Tuning a minibinder against a Streptomyces TetR family protein

The target is a Streptomyces protein containing a TetR family transcriptional regulator C-terminal domain, and the sequence here may cover just one domain. Its binding site is mostly helical, mixing aromatic and aliphatic patches with polar and charged side chains.

Target sequence: MDSFAALHQWADSYIASQDMLRGGCTFGSLAAEVVKAEPSHRDAVADGFERWQALFRRGLSKMRERGELRPEADPAALAHLLTAAFQGGALLDQAAEDSTPLRDALYGALAYIESLAVEG

The starting binder, 84 residues long: SKKLSKSEQQRFFRLIFKIQRKLAKKARKLLKRLRKAKDGDGEESEEESEKILKLYQMIVVLMIAAADVNEDSLPIIEEIEAEI

Backbone model:
């Protein structure tokens, strides 16, 4: 996950697959249920979020290392943004049965990341 | 790494989410039993509690594979499918 094209393709795949998301397949909603029912699993649940976020964080770090993002870009913060946009957008999509909230959240986060691109 | 065709990528993406739905459904059934046991309606099972965590961890692996579908992701997806 180390290019603007790869990030957009990832986001497009979720927008095209709304029926899969509405089946409760985001790990965020399940994670909340697991921690509520079994608090002793909290650390393992948090590790799951970190493992997913690390994919984006490492990709964004490589982009910055290659000079594609400004030096002040923070890959960890951007990975948190993508995670929140995905989880929140998927929740709103499920509630509305409409992809507009997920589309707005994901493309908004990507637009912000692209605003940190080095013009070349 | 070798690039998959667009149709292959879409096929694997759909497969990943199909498997995730099955795993989440199994996990939620176990969560329902765990909640009943904690409410005093049955016995708590450490084995079921650990299975919920394993199912969650398998979902995390699949979410990572969905973000980067490639030739190296396929064995991971197939291994998880075989376990269910």
């Amino acid at each position: 996950m180390d290019s603007f094209a790869a990030l957009h393709q990832w986001a497009d795949s979720y927008i095209a697959s709304q029926d899969m998301l509405r089946g409760g397949c985001t790990f965020g909603s399940l994670a909340a249920e697991v921690v509520k029912a079994e608090p002793s699993h909290r650390d393992a649940v948090a590790d799951g979020f970190e493992r997913w976020q690390a994919l984006f964080r490492r990709g964004l770090s490589k982009m910055r290392e290659r000079g594609e993002l400004r030096p002040e870009a923070d890959p960890a913060a951007l990975a948190h943004l993508l995670t929140a946009a995905f989880q929140g957008g998927a929740l709103l999509d499920q509630a509305a049965e409409d992809s507009t909230p997920l589309r707005d959240a994901l493309y908004g986060a990507l637009a912000y990341i692209e605003s940190l691109a080095v013009e070349g | 790494s070798k690039k998959l065709s667009k149709s292959e990528q879409q096929r694997f993406f759909r497969l990943i989410f199909k498997i995730q739905r099955k795993l989440a459904k199994k996990a939620r059934k176990l969560l329902k039993r765990l909640r009943k046991a904690k409410d005093g309606d049955g016995e708590e099972s450490e084995e079921e509690s650990e299975k919920i965590l394993k199912l969650y961890q398998m979902i995390v692996v699949l979410m990572i594979a969905a973000a980067d579908v490639n030739e190296d992701s396929l064995p991971i997806i197939e291994e998880i499918e075989a376990e269910i």

All structures and outcomes here come from a structural model, so they are plausible predictions that nobody has verified by measurement. The binder meets the site with two helices. Every change is to the binder, and each design is built from, and compared with, the running best.

Design 1 makes p.Phe17Leu and p.Val69Pro, and predicted affinity is essentially unchanged. In the first helix, binder Phe17 touches target Tyr14, Met20 and Leu21, while leucine keeps only Met20, suggesting the ring is dispensable. Binder loop position 69 has no lasting target contact either way. The start remains the running best.

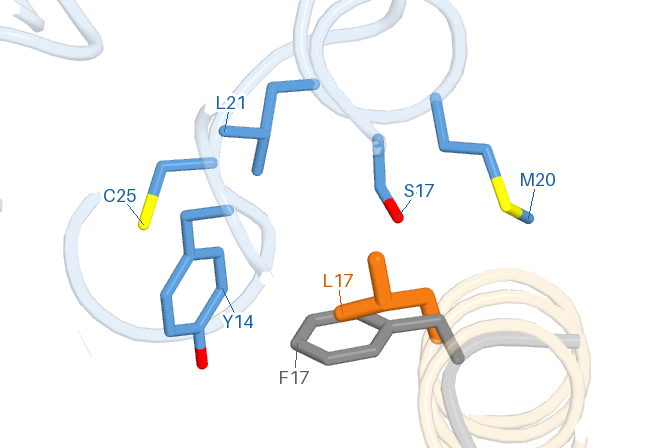
Binder p.Phe17Leu, with the old side chain gray, the new one orange, and target residues including Tyr14, Met20 and Leu21 blue. Each close-up shows one of several predicted models, with close polar atoms joined by dashes; the text counts only contacts that most of the models share.

Design 2, with p.Lys38Ser and p.Leu53Phe, is computed to be unfavorable. Serine removes the binder loop's salt bridge to target Glu38. In the second helix, phenylalanine meets the same target His41 and Ala44 as leucine, while binder Ile52 loses target Val34. The added bulk may disturb neighboring packing.

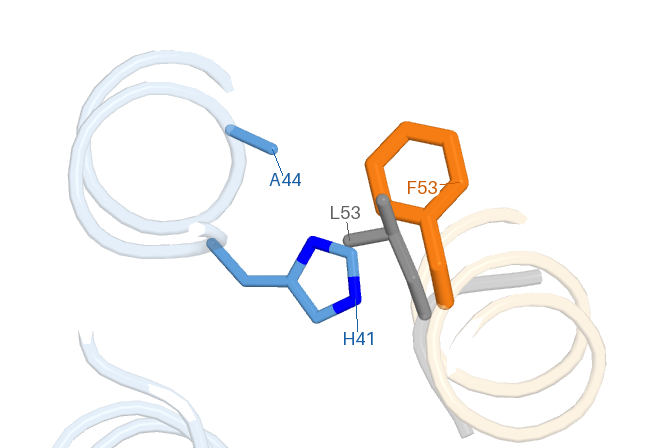
Binder p.Leu53Phe beside target His41 and Ala44.

Design 3 combines p.Phe17Leu, p.Leu31Ile, p.Lys38Glu and p.Tyr56Phe, and predicted affinity rises. Binder Ile31, in the first helix, adds target Ala37 to Glu33 and Val34. In the second, Phe56 stays against target Phe27, Ala31 and Val45, giving up Gly48 and tyrosine's hydrogen bond to the Val45 backbone. A plain ring may suit this greasy patch, though no change is isolated. Binder Leu17 again keeps only target Met20, and the loop's salt bridge disappears. All four changes carry forward.

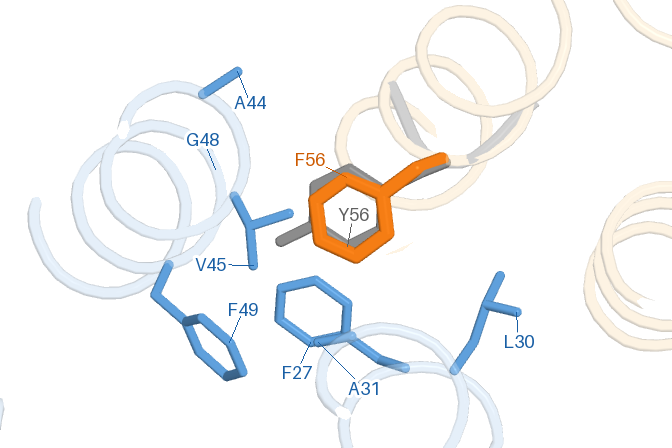
Binder p.Tyr56Phe among target Phe27, Ala31, Val45 and Gly48.

With p.Ile64Met and p.Ala67Val, design 4 has higher predicted affinity. Both sit late in the second helix. Methionine keeps target Arg51 and extends to Leu55. Where alanine only grazes the surface, valine rests against target Met1, Leu55 and Phe56. Together they probably bury more nonpolar surface, and both join the running best.

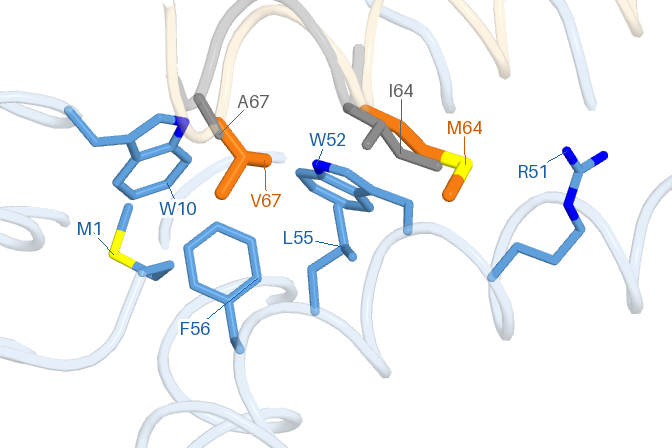
Binder p.Ile64Met and p.Ala67Val with target Met1, Arg51, Leu55 and Phe56.

Design 5 brings p.Gln10Met, p.Arg21Met, p.Arg28Tyr and p.Val67Leu, and predicted affinity falls. Binder Met10 forfeits hydrogen bonds to target Ser13 and Ser17. Tyrosine trades arginine's bond to target Ser29 and salt bridge with Glu33 for wider packing and a bond to the Leu30 backbone. Binder Met21 finds target Gly24, and leucine adds target Trp10 and Trp52, but the polar losses may outweigh these gains.

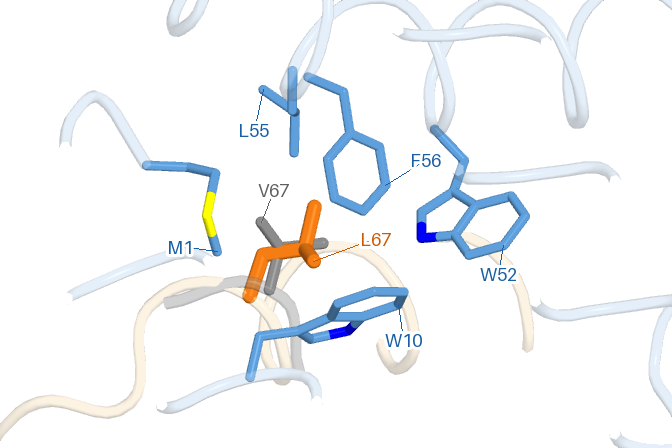
Binder p.Val67Leu near target Trp10, Trp52 and Leu55.

For design 6, p.Leu53Thr and p.Val67Met, predicted affinity is lower. Threonine, shorter and more polar than leucine, hardly reaches target His41 and Ala44, and binder Ser49 loses target Glu38. Methionine adds target Trp10, apparently without compensating.

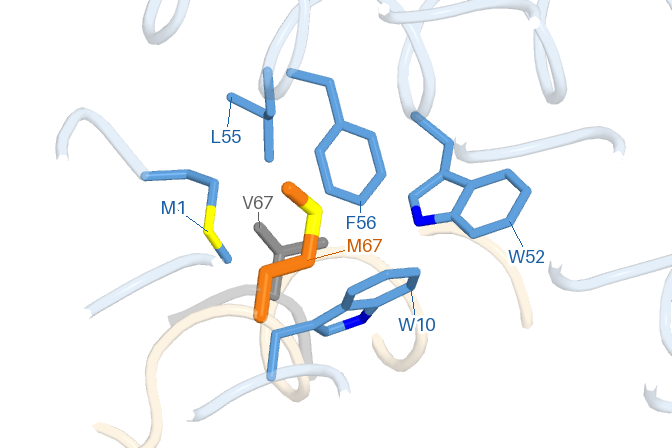
Binder p.Val67Met near target Met1, Trp10 and Phe56.

Design 7 carries p.Arg14Lys, p.Ala24Gly, p.Arg28Phe and p.Ile31Leu, leaving predicted affinity about level. The salt bridges to target Asp19 and Glu33 go, leucine retains only Glu33, and glycine gives up a faint touch on target Leu30. Binder Phe28 lies across target Cys25, Leu30 and Glu33, which may offset the losses. None of this is kept.

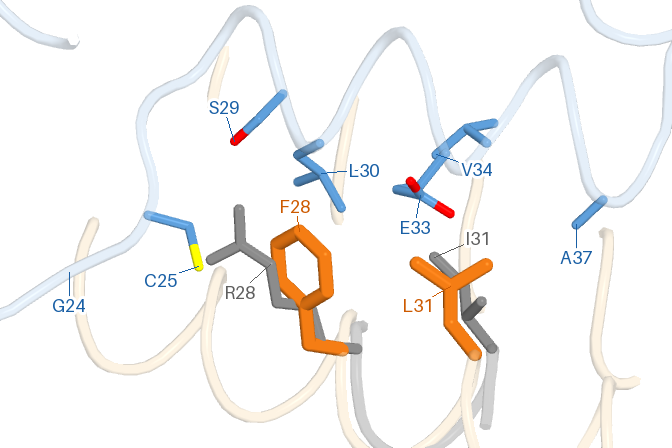
Binder p.Arg28Phe and p.Ile31Leu with target Cys25, Leu30, Glu33 and Val34.

Design 8 makes p.Gln9Leu, p.Arg14Met, p.Leu17Met and p.Leu53Trp, and predicted affinity falls sharply. The first two remove a hydrogen bond to target Gln9 and the salt bridge to Asp19, while binder Met17 shifts from target Met20 to Leu21. Tryptophan holds target His41 but loses Ala44, and binder Ile52 leaves target Val34. Lost polar pairing and an oversized ring could both contribute.

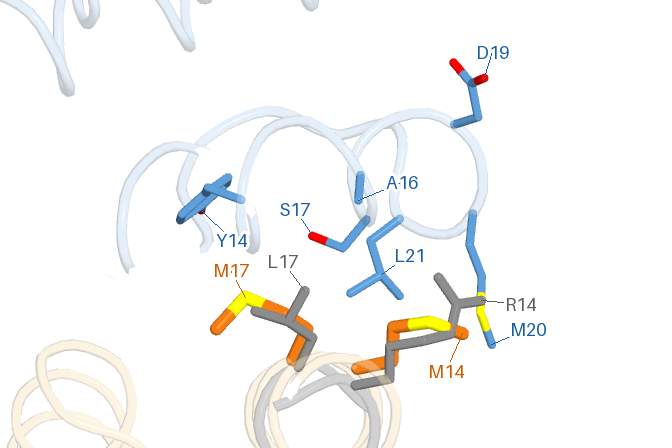
Binder p.Arg14Met and p.Leu17Met with target Asp19, Met20 and Leu21.

Design 9, pairing p.Phe56Met with p.Val67Ala, is computed to be unfavorable. Methionine exchanges target Val45 for Val34. Alanine keeps target Met1 but loses Leu55 and Phe56, which supports the idea that valine usefully fills that patch.

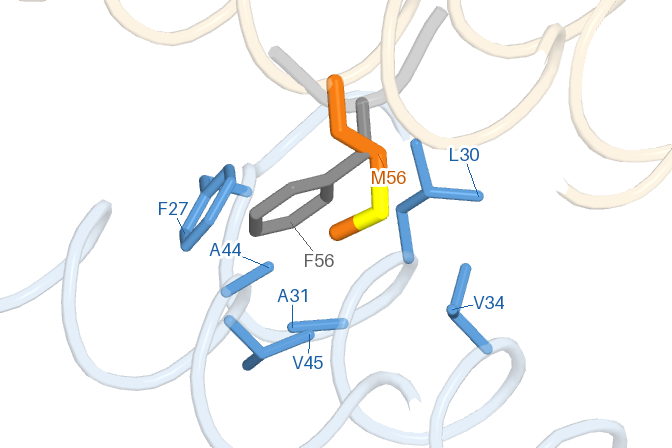
Binder p.Phe56Met among target Phe27, Val34 and Val45.

With p.Phe13Leu, p.Ala27Leu, p.Arg28Gln and p.Val67Leu, design 10 has much lower predicted affinity. Binder Leu13 loses target Ser17, and neutral glutamine hydrogen bonds to target Glu33 in place of the salt bridge. Binder Leu27 adds target Val34, and binder Leu67 again reaches the target's tryptophans. With so much packing gained, the contacts do not readily explain the size of the drop.

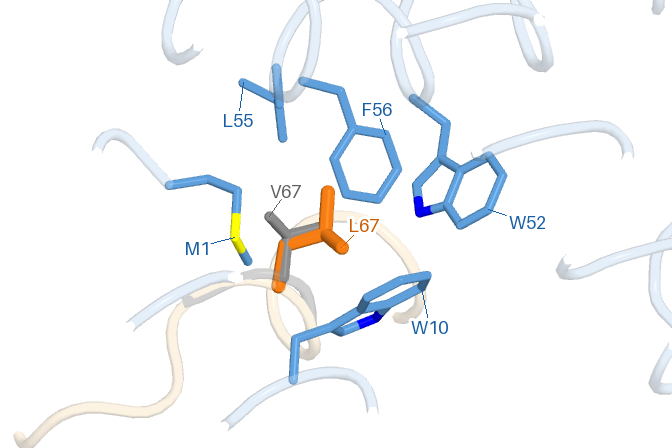
Binder p.Val67Leu with target Met1, Trp10 and Trp52.

Design 11 introduces p.Gln9Met, p.Arg14Tyr, p.Phe56Met and p.Met63Leu, and predicted affinity holds roughly steady. Tyrosine replaces the salt bridge to target Asp19 with a hydrogen bond and still covers Met20, perhaps a fair exchange. Leucine preserves contact with target Phe27 and Trp52, binder Met56 again swaps target Val45 for Val34, and binder Met9 disengages. The running best stays.

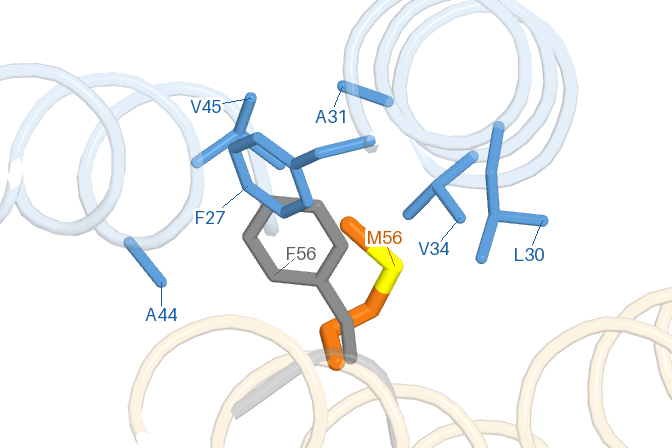
Binder p.Phe56Met beside target Leu30, Ala31 and Val34.

Design 12 makes p.Phe13Tyr, p.Arg21Lys, p.Arg28Glu and p.Val60Glu, a set computed to be strongly unfavorable. Binder Glu28 loses target Ser29 and Glu33, plausibly through repulsion between acids. Binder Glu60 gains a salt bridge to target Arg51 but puts a charge against Phe27 and Gly48, where shedding water is probably costly. Tyrosine and lysine add hydrogen bonds to the target backbone at Tyr14 and Arg22, without rescuing the design.

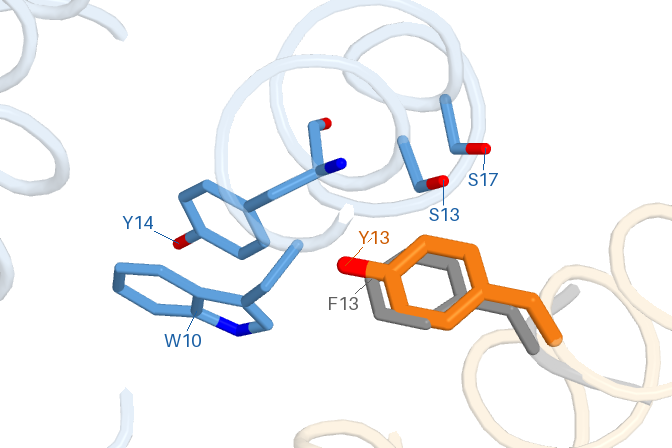
Binder p.Phe13Tyr beside target Ser13, Tyr14 and Ser17.

In design 13, with p.Arg21Phe, p.Leu34Phe, p.Phe56Met and p.Ala66Asp, predicted affinity falls. Binder Phe21 spreads over target Met20, Leu21, Gly24 and Cys25, binder Phe34 meets target Ala37 and Glu38, and methionine trades target Leu30 for Val34. Aspartate hydrogen bonds to target Trp10 and Tyr14, but partly burying its charge may cost more than those bonds return.

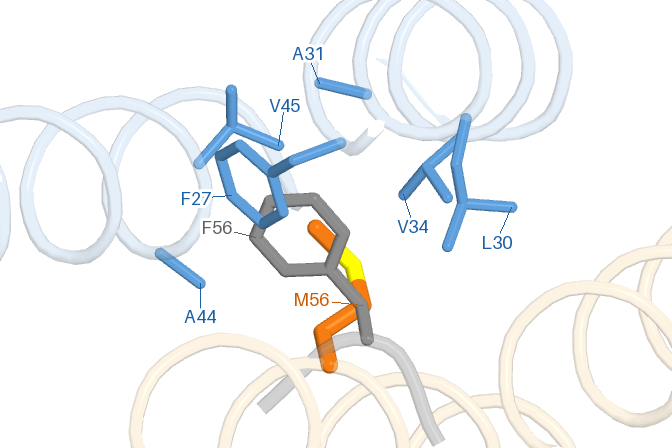
Binder p.Phe56Met with target Phe27, Ala31 and Val45.

Design 14 pairs p.Phe13Ser with p.Arg28Tyr, and predicted affinity is lower. Small serine keeps target Ser13 but loses Tyr14 and Ser17, and neighboring binder Arg14 loses its salt bridge to target Asp19. Tyrosine behaves as in design 5. Removing the ring may loosen this end of the first helix.

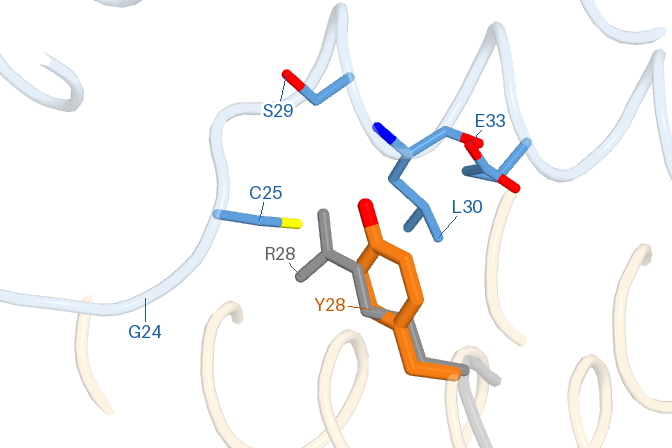
Binder p.Arg28Tyr near target Cys25, Leu30 and Glu33.

Design 15, p.Arg21Met with p.Phe56Lys, is computed to be unfavorable. Binder position 21 only skims the target before and after. Lysine sits among target Phe27, Val34 and Val45, nonpolar surroundings that offer its charge no partner, making it the likelier cause.

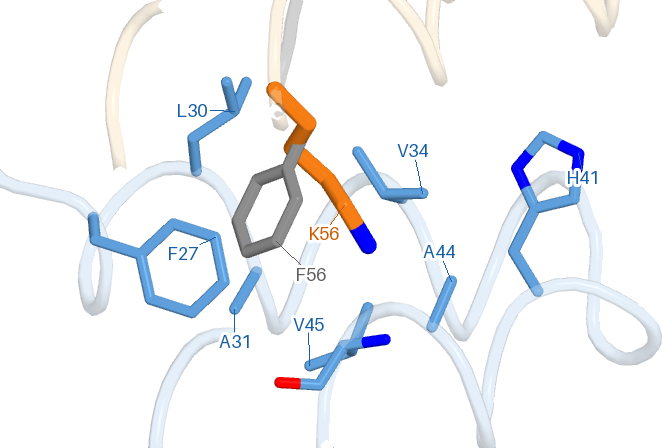
Binder p.Phe56Lys among target Phe27, Val34 and Val45.

Design 16 combines p.Phe13Met, p.Arg14Lys, p.Ile31Leu and p.Phe56Met, and predicted affinity falls. Binder Met13 retains only target Tyr14, and lysine misses the salt bridge to target Asp19. Binder Leu31 and Met56 keep their predecessors' contacts, so the loss may arise early in the first helix.

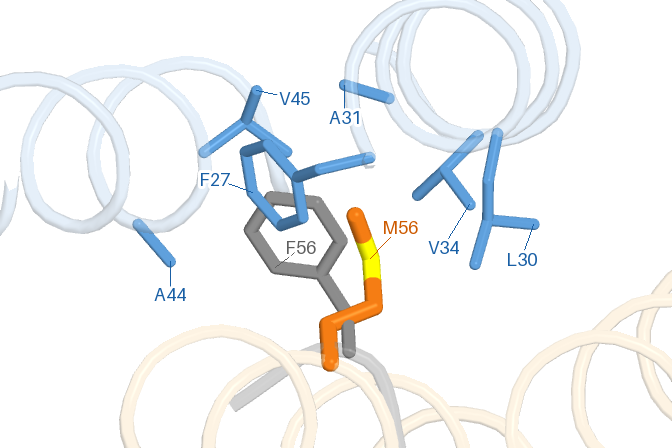
Binder p.Phe56Met near target Phe27, Leu30 and Val34.

The overall best is design 4, with a confidently modelled interface and much higher predicted affinity than the start. It carries p.Phe17Leu, p.Leu31Ile, p.Lys38Glu, p.Tyr56Phe, p.Ile64Met and p.Ala67Val.

Its sequence: SKKLSKSEQQRFFRLILKIQRKLAKKARKLIKRLRKAEDGDGEESEEESEKILKLFQMIVVLMMAAVDVNEDSLPIIEEIEAEI

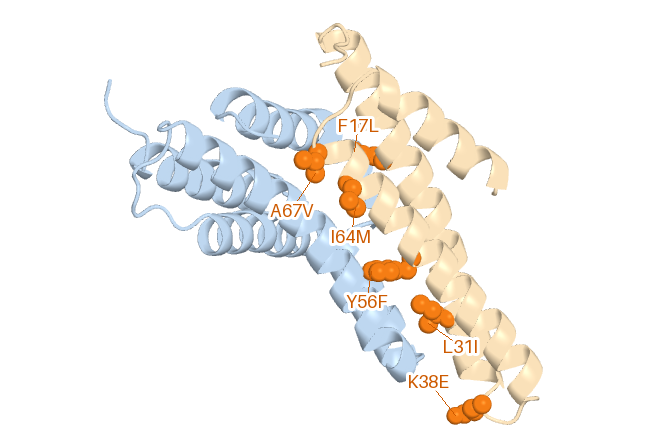
The whole final complex, with the target pale blue, the binder pale orange and side chains that differ from the start as orange spheres.

For this target, the predictions favor a nonpolar face on the binder's second helix: Phe56, Ile59, Val60 and Met63 around target Phe27, binder Leu53 against target His41 and Ala44, and binder Met64 and Val67 over target Leu55. On the first helix they favor Phe13 over target Tyr14, binder Ile31 against target Val34 and Ala37, and arginines at 14 and 28 facing target Asp19 and Glu33, although some designs replacing those arginines break even.

Since changes always come in groups, the cautions are inferences. The predictions argue against charges at binder positions 56, 60 and 66, an acid at 28, and replacing binder Phe13, Leu53 or Val67, even when the substitute touches more of the target.